# Antibody Fv variants against an acidic face of a DUF2171 protein

The binder covers a largely acidic surface of a DUF2171 domain-containing protein from an Actinomycetes bacterium. This surface takes in several strands, a short helix and an aspartate-rich C-terminal loop, with hydrophobic patches between the charges.

Target sequence: MLIEHGWVAVGRDGAELGKVAEVVGDSGSDIFNGLSISHGLLRSKRYVPAELVGTITEGRIELDLDADSFAALDDYDESPQA

Starting Fv: VH: EVQLVESGGGLVQPKGSLKLSCAASGFTFSGYKMNWVRQAPGKGLEWVARIESKSSGYATYYADSVKDRFTISRDDSQSMLYLQMNNLKTEDTAMYYCVRPGRDSSGGGNIKHRYYWGQGTLVTVSA VL: DIQMTQSTSSLSASLGDRVTISCRASQDVIKLLNWYQQKPDGTVKVLIYYAKNLESGVPSRFSGSGSGTDYSLTISNLEQEDIATYFCQQRGRFPLTFGGGTKLEIK

In silico complex, binder last:
Amino acid sequence: MLIEHGWVAVGRDGAELGKVAEVVGDSGSDIFNGLSISHGLLRSKRYVPAELVGTITEGRIELDLDADSFAALDDYDESPQA
Amino acid sequence: EVQLVESGGGLVQPKGSLKLSCAASGFTFSGYKMNWVRQAPGKGLEWVARIESKSSGYATYYADSVKDRFTISRDDSQSMLYLQMNNLKTEDTAMYYCVRPGRDSSGGGNIKHRYYWGQGTLVTVSA
Amino acid sequence: DIQMTQSTSSLSASLGDRVTISCRASQDVIKLLNWYQQKPDGTVKVLIYYAKNLESGVPSRFSGSGSGTDYSLTISNLEQEDIATYFCQQRGRFPLTFGGGTKLEIK
């Protein structure tokens, strides 16, 4: 099952945290590093490392963190290559 | 290169005010959340405050010990981080550090995660 | 608040030794934990992020491990420049609390 853009990401307590924006990894090596999760009105992104990705079902991903931990995560966005 | 240079520290009396600045260079400042961390003399590190990036709506967070007395702010056009400290107490005496936490980015799957700390500015609150 | 405890406040070791510094959280921090090095002159840098990932430019003799509430930093082949105080910090919940630090000295 491939994770796709727009799938709902939920926390340990079932609360919706956001939606999948990007599956982060090295596509040339098929390495999965984590997910970027889009949240909030401004659609900012937070990075969830692969270790915190739990159960995956079609359209839905459970994250091994709650809303408070999600708020503390570092931001993620695509930056121009330097 | 990334540089964070704090300024504005000094000697101040209890109940006084002081505004710290951190001049940032070498990176796109507006894309990063920023923190203040302090260290009292002979003590460990204590997180003080965080301000989110523009894309996260500039949300702010504070340690309980400084809540309602300190205000973190930023000026992205000048690449400046600030800490307004009001109603200072002797326990606020510390070296104050400007900290840029890591930021993950994509670029063909490579993750860049680099943290930077400034050298600090000393605040002494003494009667 | 999540309390971070480094049970050893001071540690003496010889050059070339392998040392392990422990950090315990009062609650599960789900590997959202950093390790910092503060040199005697006060400069601070990150060594490890996400519990086990080595920051760019940090020598490979540093490593991090742990999960749940128990984490550790290991320094192999201790060198003179490793004289410093080492702090853990959880970043899984506000406030982003630090451990009390472990001062490493070379005997």

All structures and outcomes described here are computational predictions, untested by experiment. The prefixes H: and L: mark the binder's heavy and light chains, and target residues have no prefix. Numbering is sequential along each chain rather than following an antibody scheme.

Initially, CDR-H3 reaches from V24 and G25 across Y47 to the loop at D74–D77. The light chain covers L52, L65 and L73 and pairs arginines with D66, D68 and D74. Each round modifies the running best, beginning with this design.

## 1. L:R93L

The CDR-L3 mutation L:R93L scores below the starting design. The arginine forms salt bridges with D66 and D68, whereas the leucine variant cannot be placed reliably on the target. A purely hydrophobic side chain may suit this acidic spot poorly, but its contacts are unknown.

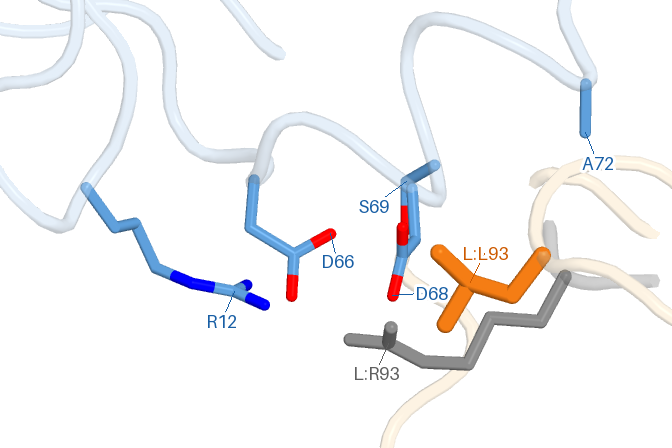
L:R93L laid onto the earlier pose near D66 and D68, with the old side chain gray, the new one orange and target residues blue. The close-ups each come from a single predicted structure, whose polar contacts are dashed; the text follows the consensus of the predictions, so the two can differ.

## 2. H:G109A and L:G92T

Together, H:G109A in CDR-H3 and L:G92T in CDR-L3 score about level with the starting design. The glycines' backbone hydrogen bonds, to G25 and S69 respectively, give way to glancing contacts: alanine with N33, and threonine with D68, S69 and A72. Neither bond appears essential.

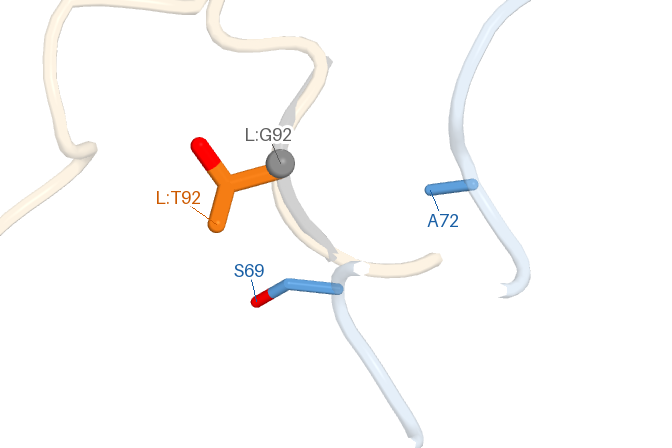
L:G92T beside target S69 and A72.

## 3. L:G92L

On its own, L:G92L makes no appreciable difference in silico. The backbone hydrogen bond to S69 again disappears, and leucine only grazes L65, S69 and A72. The position seems to accommodate a side chain without burying it usefully.

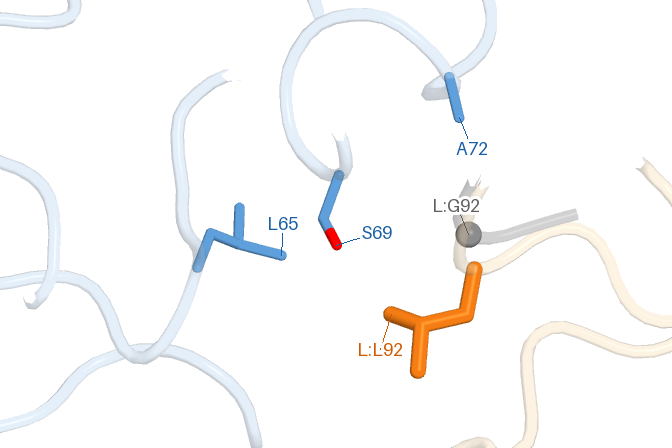
L:G92L with target L65, S69 and A72.

## 4. H:R103K

The conservative CDR-H3 mutation H:R103K scores on a par with the starting design. Lysine still lies against D75 and D77 but lacks the arginine's salt bridges to them, while H:S106 gains a hydrogen bond to the E78 backbone. Either the bridges contribute little or the new bond offsets their loss.

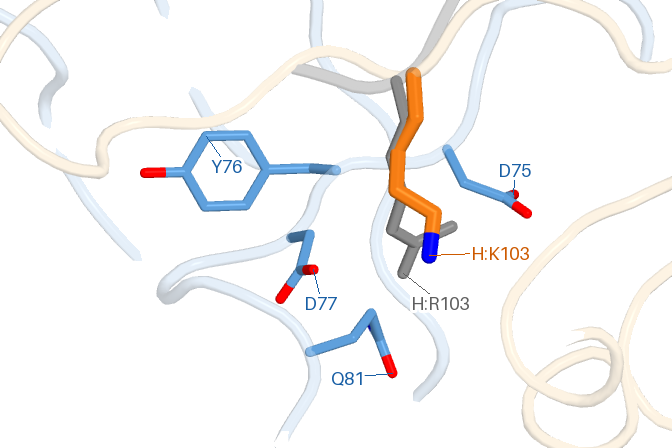
H:R103K beside target D75, Y76 and D77.

## 5. H:G109D and L:L32G

Combining H:G109D with L:L32G in CDR-L1 gives a variant that underperforms in silico. No dependable pose emerges. Aspartate could be repelled by D26, next to the original G25 hydrogen bond, and L:L32G removes the side chain covering L52 and L73. Either may be responsible, and the starting design remains the running best.

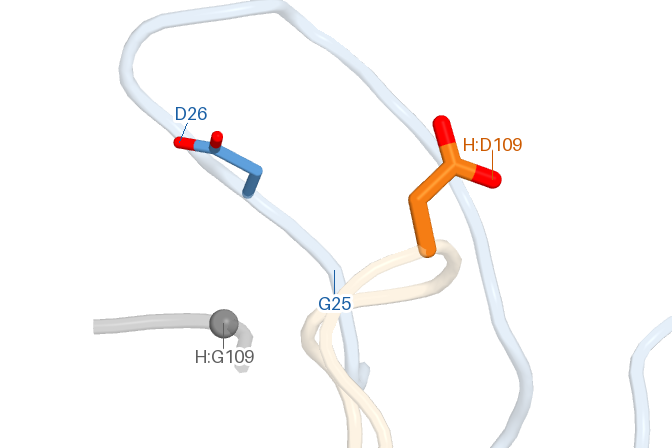
H:G109D superimposed on the earlier pose, near target G25 and D26.

## 6. H:D104Y

H:D104Y, in CDR-H3, scores far above the starting design and becomes the running best. Tyrosine keeps the aspartate's contacts with Y47 and Y76, adds D74, and forms backbone-to-backbone hydrogen bonds with D75 and D77. Elsewhere, E51 gains a salt bridge from L:K31 and a hydrogen bond from L:Y50. Exchanging a negative charge for an aromatic ring plausibly relieves repulsion and lets CDR-H3 settle against the acidic loop and nearby tyrosines.

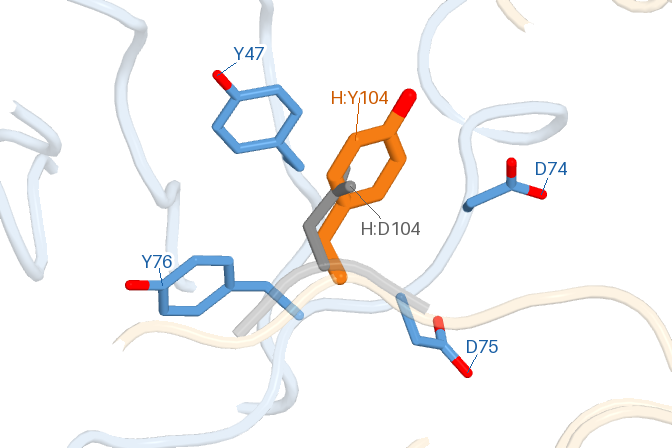
H:D104Y among target Y47, D74, D75 and Y76.

## 7. H:S56I

In CDR-H2, H:S56I scores below the running best. The serine's hydrogen bond to S44 becomes a simple packing contact, and H:S55 now meets L42. The added packing apparently fails to repay the loss of a polar partner for S44.

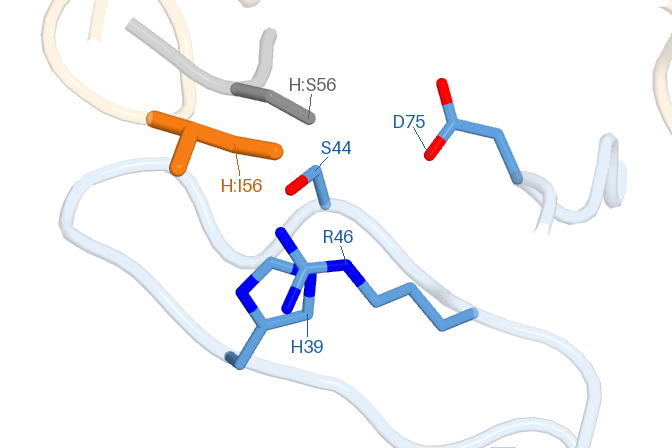
H:S56I near target H39, S44 and R46.

## 8. H:G57L and L:Y50W

The pair H:G57L (CDR-H2) and L:Y50W (CDR-L2) underperforms by a wide margin in silico. Leucine firms up the glycine's faint contact with L42. Tryptophan retains P49 and reaches L52 and L73, but forfeits the tyrosine's hydrogen bond to E51, against which L:K31 also stops packing. Poorer engagement of E51 is a possible cause, although the mutations are not separated.

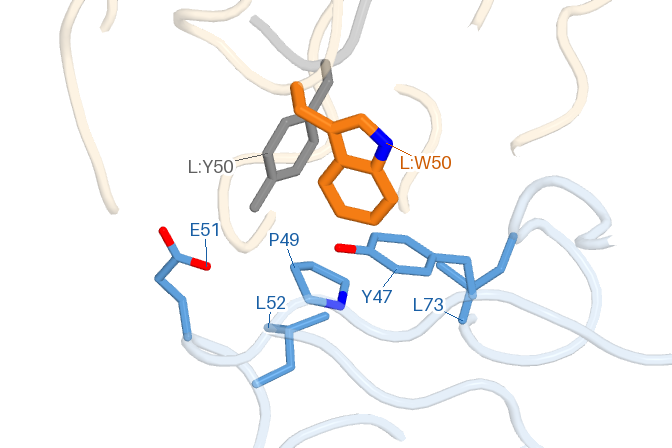
L:Y50W with target P49, E51, L52 and L73.

## 9. H:I111M and L:L96Y

With H:I111M in CDR-H3 and L:L96Y in CDR-L3, the design scores below the running best. Isoleucine rests against V24, N33 and Y47, whereas methionine merely skims D74. Tyrosine meets A72 more fully than leucine does, but the polar bonds to E51 and the L:F94 contact with A71 vanish. A compact, branched side chain may fit the strands better, though either mutation could account for the decline.

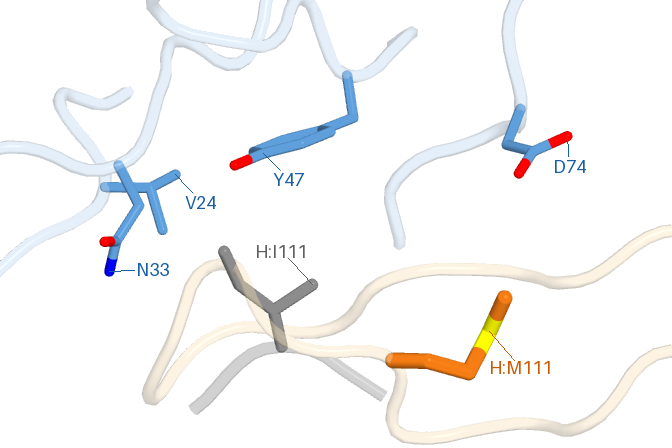
H:I111M with target V24, N33, Y47 and D74.

## 10. H:Y115R and L:Y50N

H:Y115R in CDR-H3, made with L:Y50N, underperforms the running best in silico. Arginine turns a marginal contact with D74 into a salt bridge. The shorter asparagine, however, hardly reaches P49 and loses the hydrogen bond to E51, and the L:K31 salt bridge goes too. As in round 8, the setback coincides with disruption around E51.

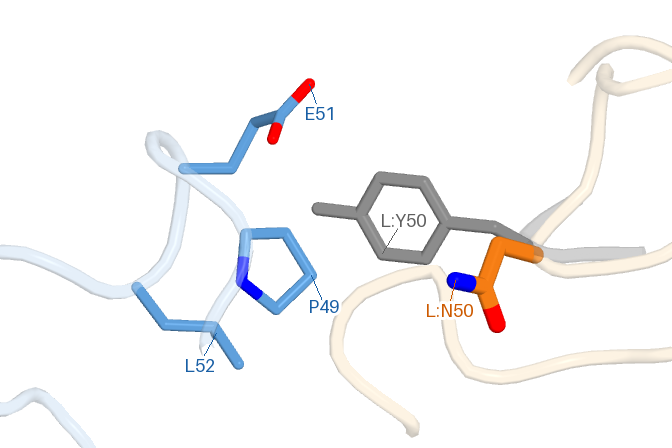
L:Y50N near target P49, E51 and L52.

## 11. H:G57F

H:G57F roughly ties with the running best and is not kept. Phenylalanine lies against L41 and L42, where glycine only brushes L42. The chemistry matches, yet extra hydrophobic contact here seems to add little.

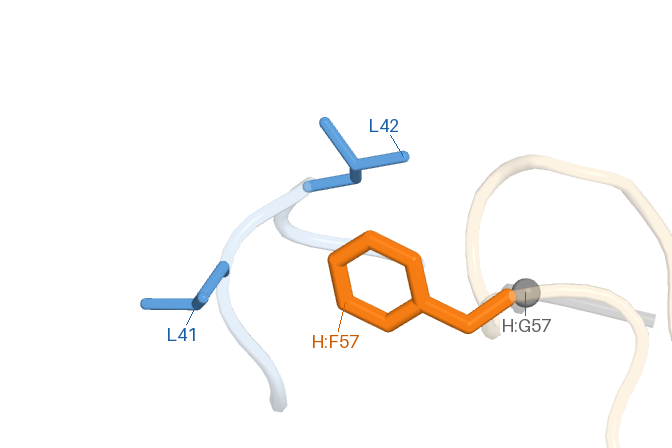
H:G57F beside target L41 and L42.

## 12. H:R103F and L:L96I

The variant carrying H:R103F and L:L96I scores far below the running best. Phenylalanine stays against D75 and D77 without the salt bridge to D77, and isoleucine loses the leucine's slight contact with A72. Also lost are the H:R50 hydrogen bond to the A72 backbone and L:K31 packing with E51. Since round 4 tolerates losing the H:R103 bridges, the change at L:L96 may contribute, but it is not isolated.

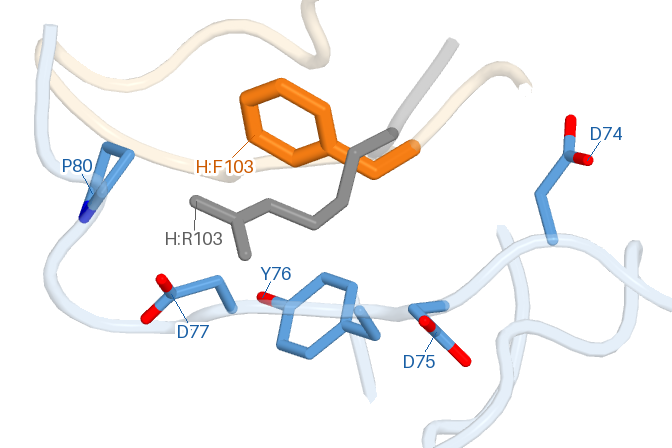
H:R103F alongside target D75, Y76 and D77.

## 13. H:S106R and L:R91K

H:S106R in CDR-H3 and L:R91K in CDR-L3 together outperform the running best in silico, and both are carried forward. Where serine leans on Y76, arginine forms a salt bridge with E22 and a backbone hydrogen bond to Q81. The lysine preserves the existing bridge to D74. Reaching another carboxylate is an attractive explanation, although the gain belongs to the pair.

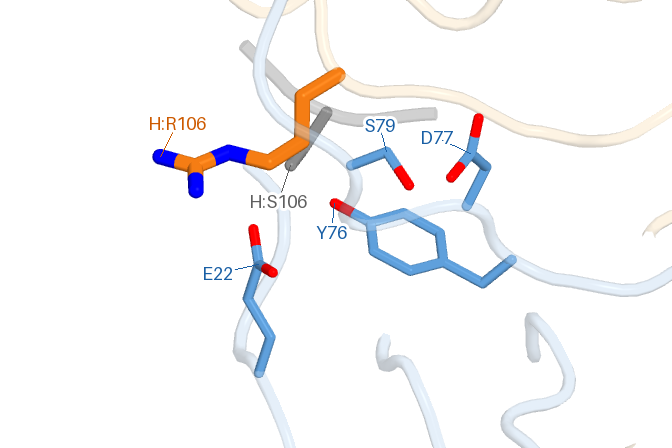
H:S106R with target E22, Y76 and D77.

## 14. H:H113L and L:L96A

Pairing H:H113L in CDR-H3 with L:L96A yields a design that scores far below the new running best. Leucine contacts D74 as histidine does, while alanine no longer reaches A72. Gains for H:R103 with D75, H:Y115 with D74 and L:L32 with L52 accompany losses for L:Y50 with E51, L:R93 with D68 and L:F94 with A72. These mixed changes do not readily explain so large a drop; L:L96 may support the neighbouring loops.

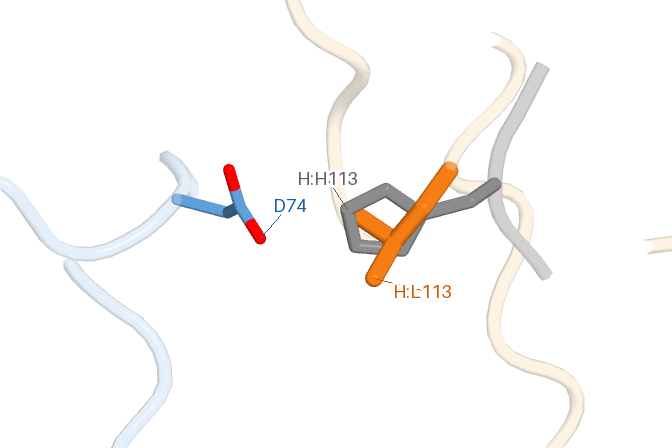
H:H113L beside target D74.

## 15. H:Y115T and L:R93T

H:Y115T with L:R93T scores about the same as the running best and is not retained. The heavy-chain threonine gives up a faint D74 contact. The light-chain threonine loses the bridges to D66 and D68, but also removes a positive charge near R12. That relief, plus new contacts from H:Y32 to Q81, H:R103 to D75 and H:G109 to S27, may compensate. The bridges lost in round 1 thus appear dispensable in this setting.

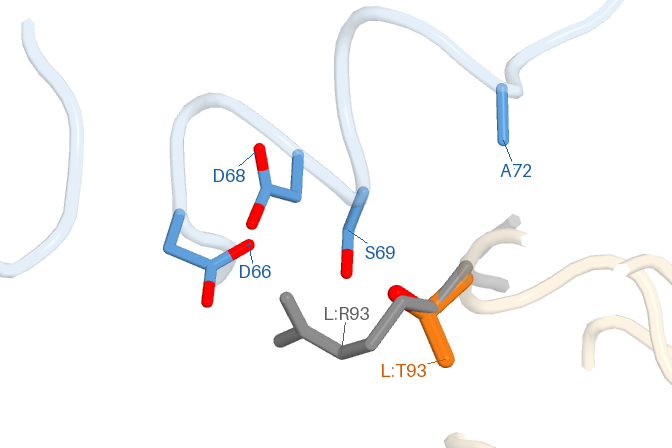
L:R93T near target D66, D68 and S69.

## 16. H:R103Y and H:G109Y

The CDR-H3 mutations H:R103Y and H:G109Y score above the running best, and both are kept. H:Y103 trades the D77 salt bridge for contact along D75, Y76 and D77. H:Y109, replacing a glycine with no stable contact, covers G25 and D26 and hydrogen-bonds to N33 through its backbone. H:I111 releases N33, while H:K33, H:R100 and H:S105 gain contacts with D75, A82 and P80, respectively. Tyrosines may suit these polar surfaces by offering broad rings tipped with hydroxyls, though their separate contributions are unresolved.

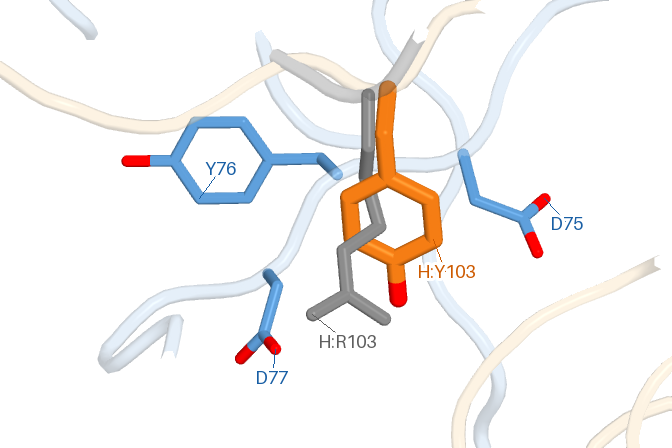
H:R103Y alongside target D75, Y76 and D77.

## 17. H:I111P and L:F94L

In silico, H:I111P combined with L:F94L in CDR-L3 greatly underperforms the running best. Proline abandons the isoleucine's contacts with V24, Y47 and Y76, and leucine only grazes D68 and A72, where phenylalanine rests on A72. The pose shifts, and H:R100 loses its bond to A82. Proline may distort CDR-H3, with reduced packing at the helix possibly adding to the cost.

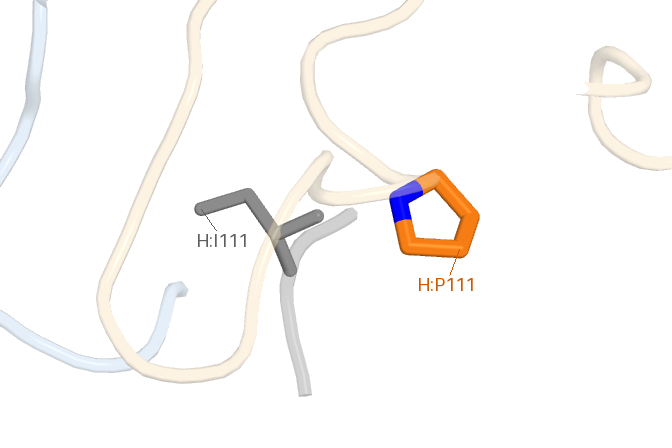
H:I111P, with the earlier binder laid onto the new pose and no target residue near enough to draw.

## 18. H:G31D and H:K33S

In CDR-H1, H:G31D and H:K33S jointly score far below the running best. Serine hydrogen-bonds to D75 but lacks the lysine's salt bridge to it and its bond to the L73 backbone. Aspartate, replacing an uninvolved glycine, brings negative charge to the edge of D75. A new bridge from H:E52 to R46 apparently cannot offset a more negative loop facing an acidic one.

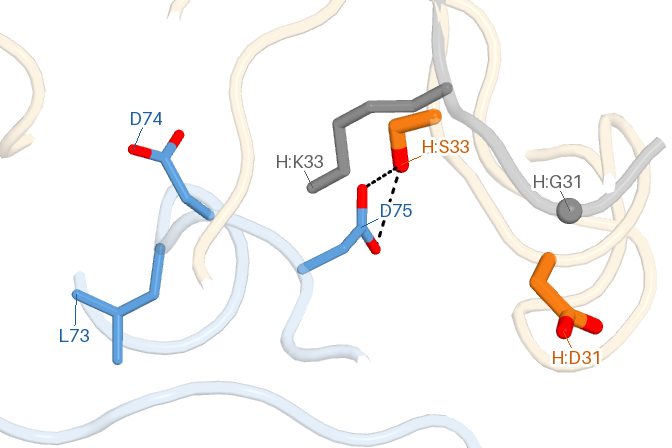
H:K33S and H:G31D near target L73, D74 and D75.

## Final design and preferences of the target

The best design overall comes from round 16. It carries H:R103Y, H:D104Y, H:S106R, H:G109Y and L:R91K, scores far above the start, and has a confidently predicted interface.

Final Fv: VH: EVQLVESGGGLVQPKGSLKLSCAASGFTFSGYKMNWVRQAPGKGLEWVARIESKSSGYATYYADSVKDRFTISRDDSQSMLYLQMNNLKTEDTAMYYCVRPGYYSRGGYNIKHRYYWGQGTLVTVSA VL: DIQMTQSTSSLSASLGDRVTISCRASQDVIKLLNWYQQKPDGTVKVLIYYAKNLESGVPSRFSGSGSGTDYSLTISNLEQEDIATYFCQQKGRFPLTFGGGTKLEIK

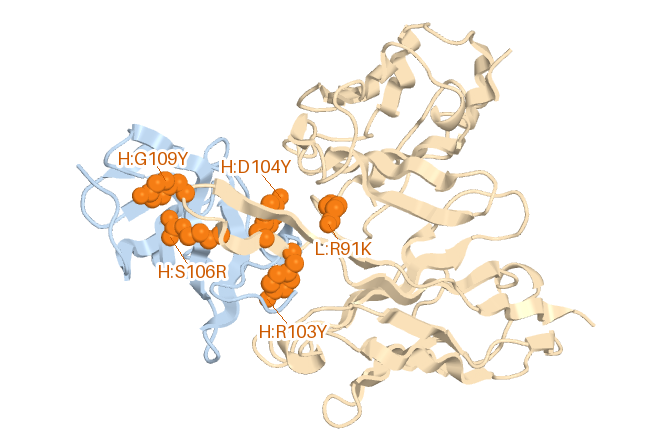
The whole final complex, with the target pale blue, the binder pale orange and side chains that differ from the start as orange spheres.

The predictions favor an aromatic CDR-H3 spread over Y47 and the D74–D77 loop. Tyrosine at H:104 has the clearest support, as the only gain traced to a single mutation. Tyrosines at H:103 and H:109 are favored as a pair, with a branched hydrophobic residue at H:111 covering V24, Y47 and Y76.

Around this core, the favored design places positive side chains against carboxylates: H:K33 at D75, H:R106 at E22, L:K91 at D74, and L:K31 and L:K52 at E51. It also keeps hydroxyls at H:S56 and L:Y50 for S44 and E51, and hydrophobic residues at L:30, L:32 and L:94 over L52, L65, L73 and A72.

The predictions argue against isoleucine at H:56 and leucine at L:93. Less certainly, because the mutations come in pairs, they disfavor adding acidic residues near target aspartates or replacing H:I111, L:Y50 or L:L96, despite the last one's scant target contact. Extra bulk at H:57 or L:92 alone brings no predicted benefit.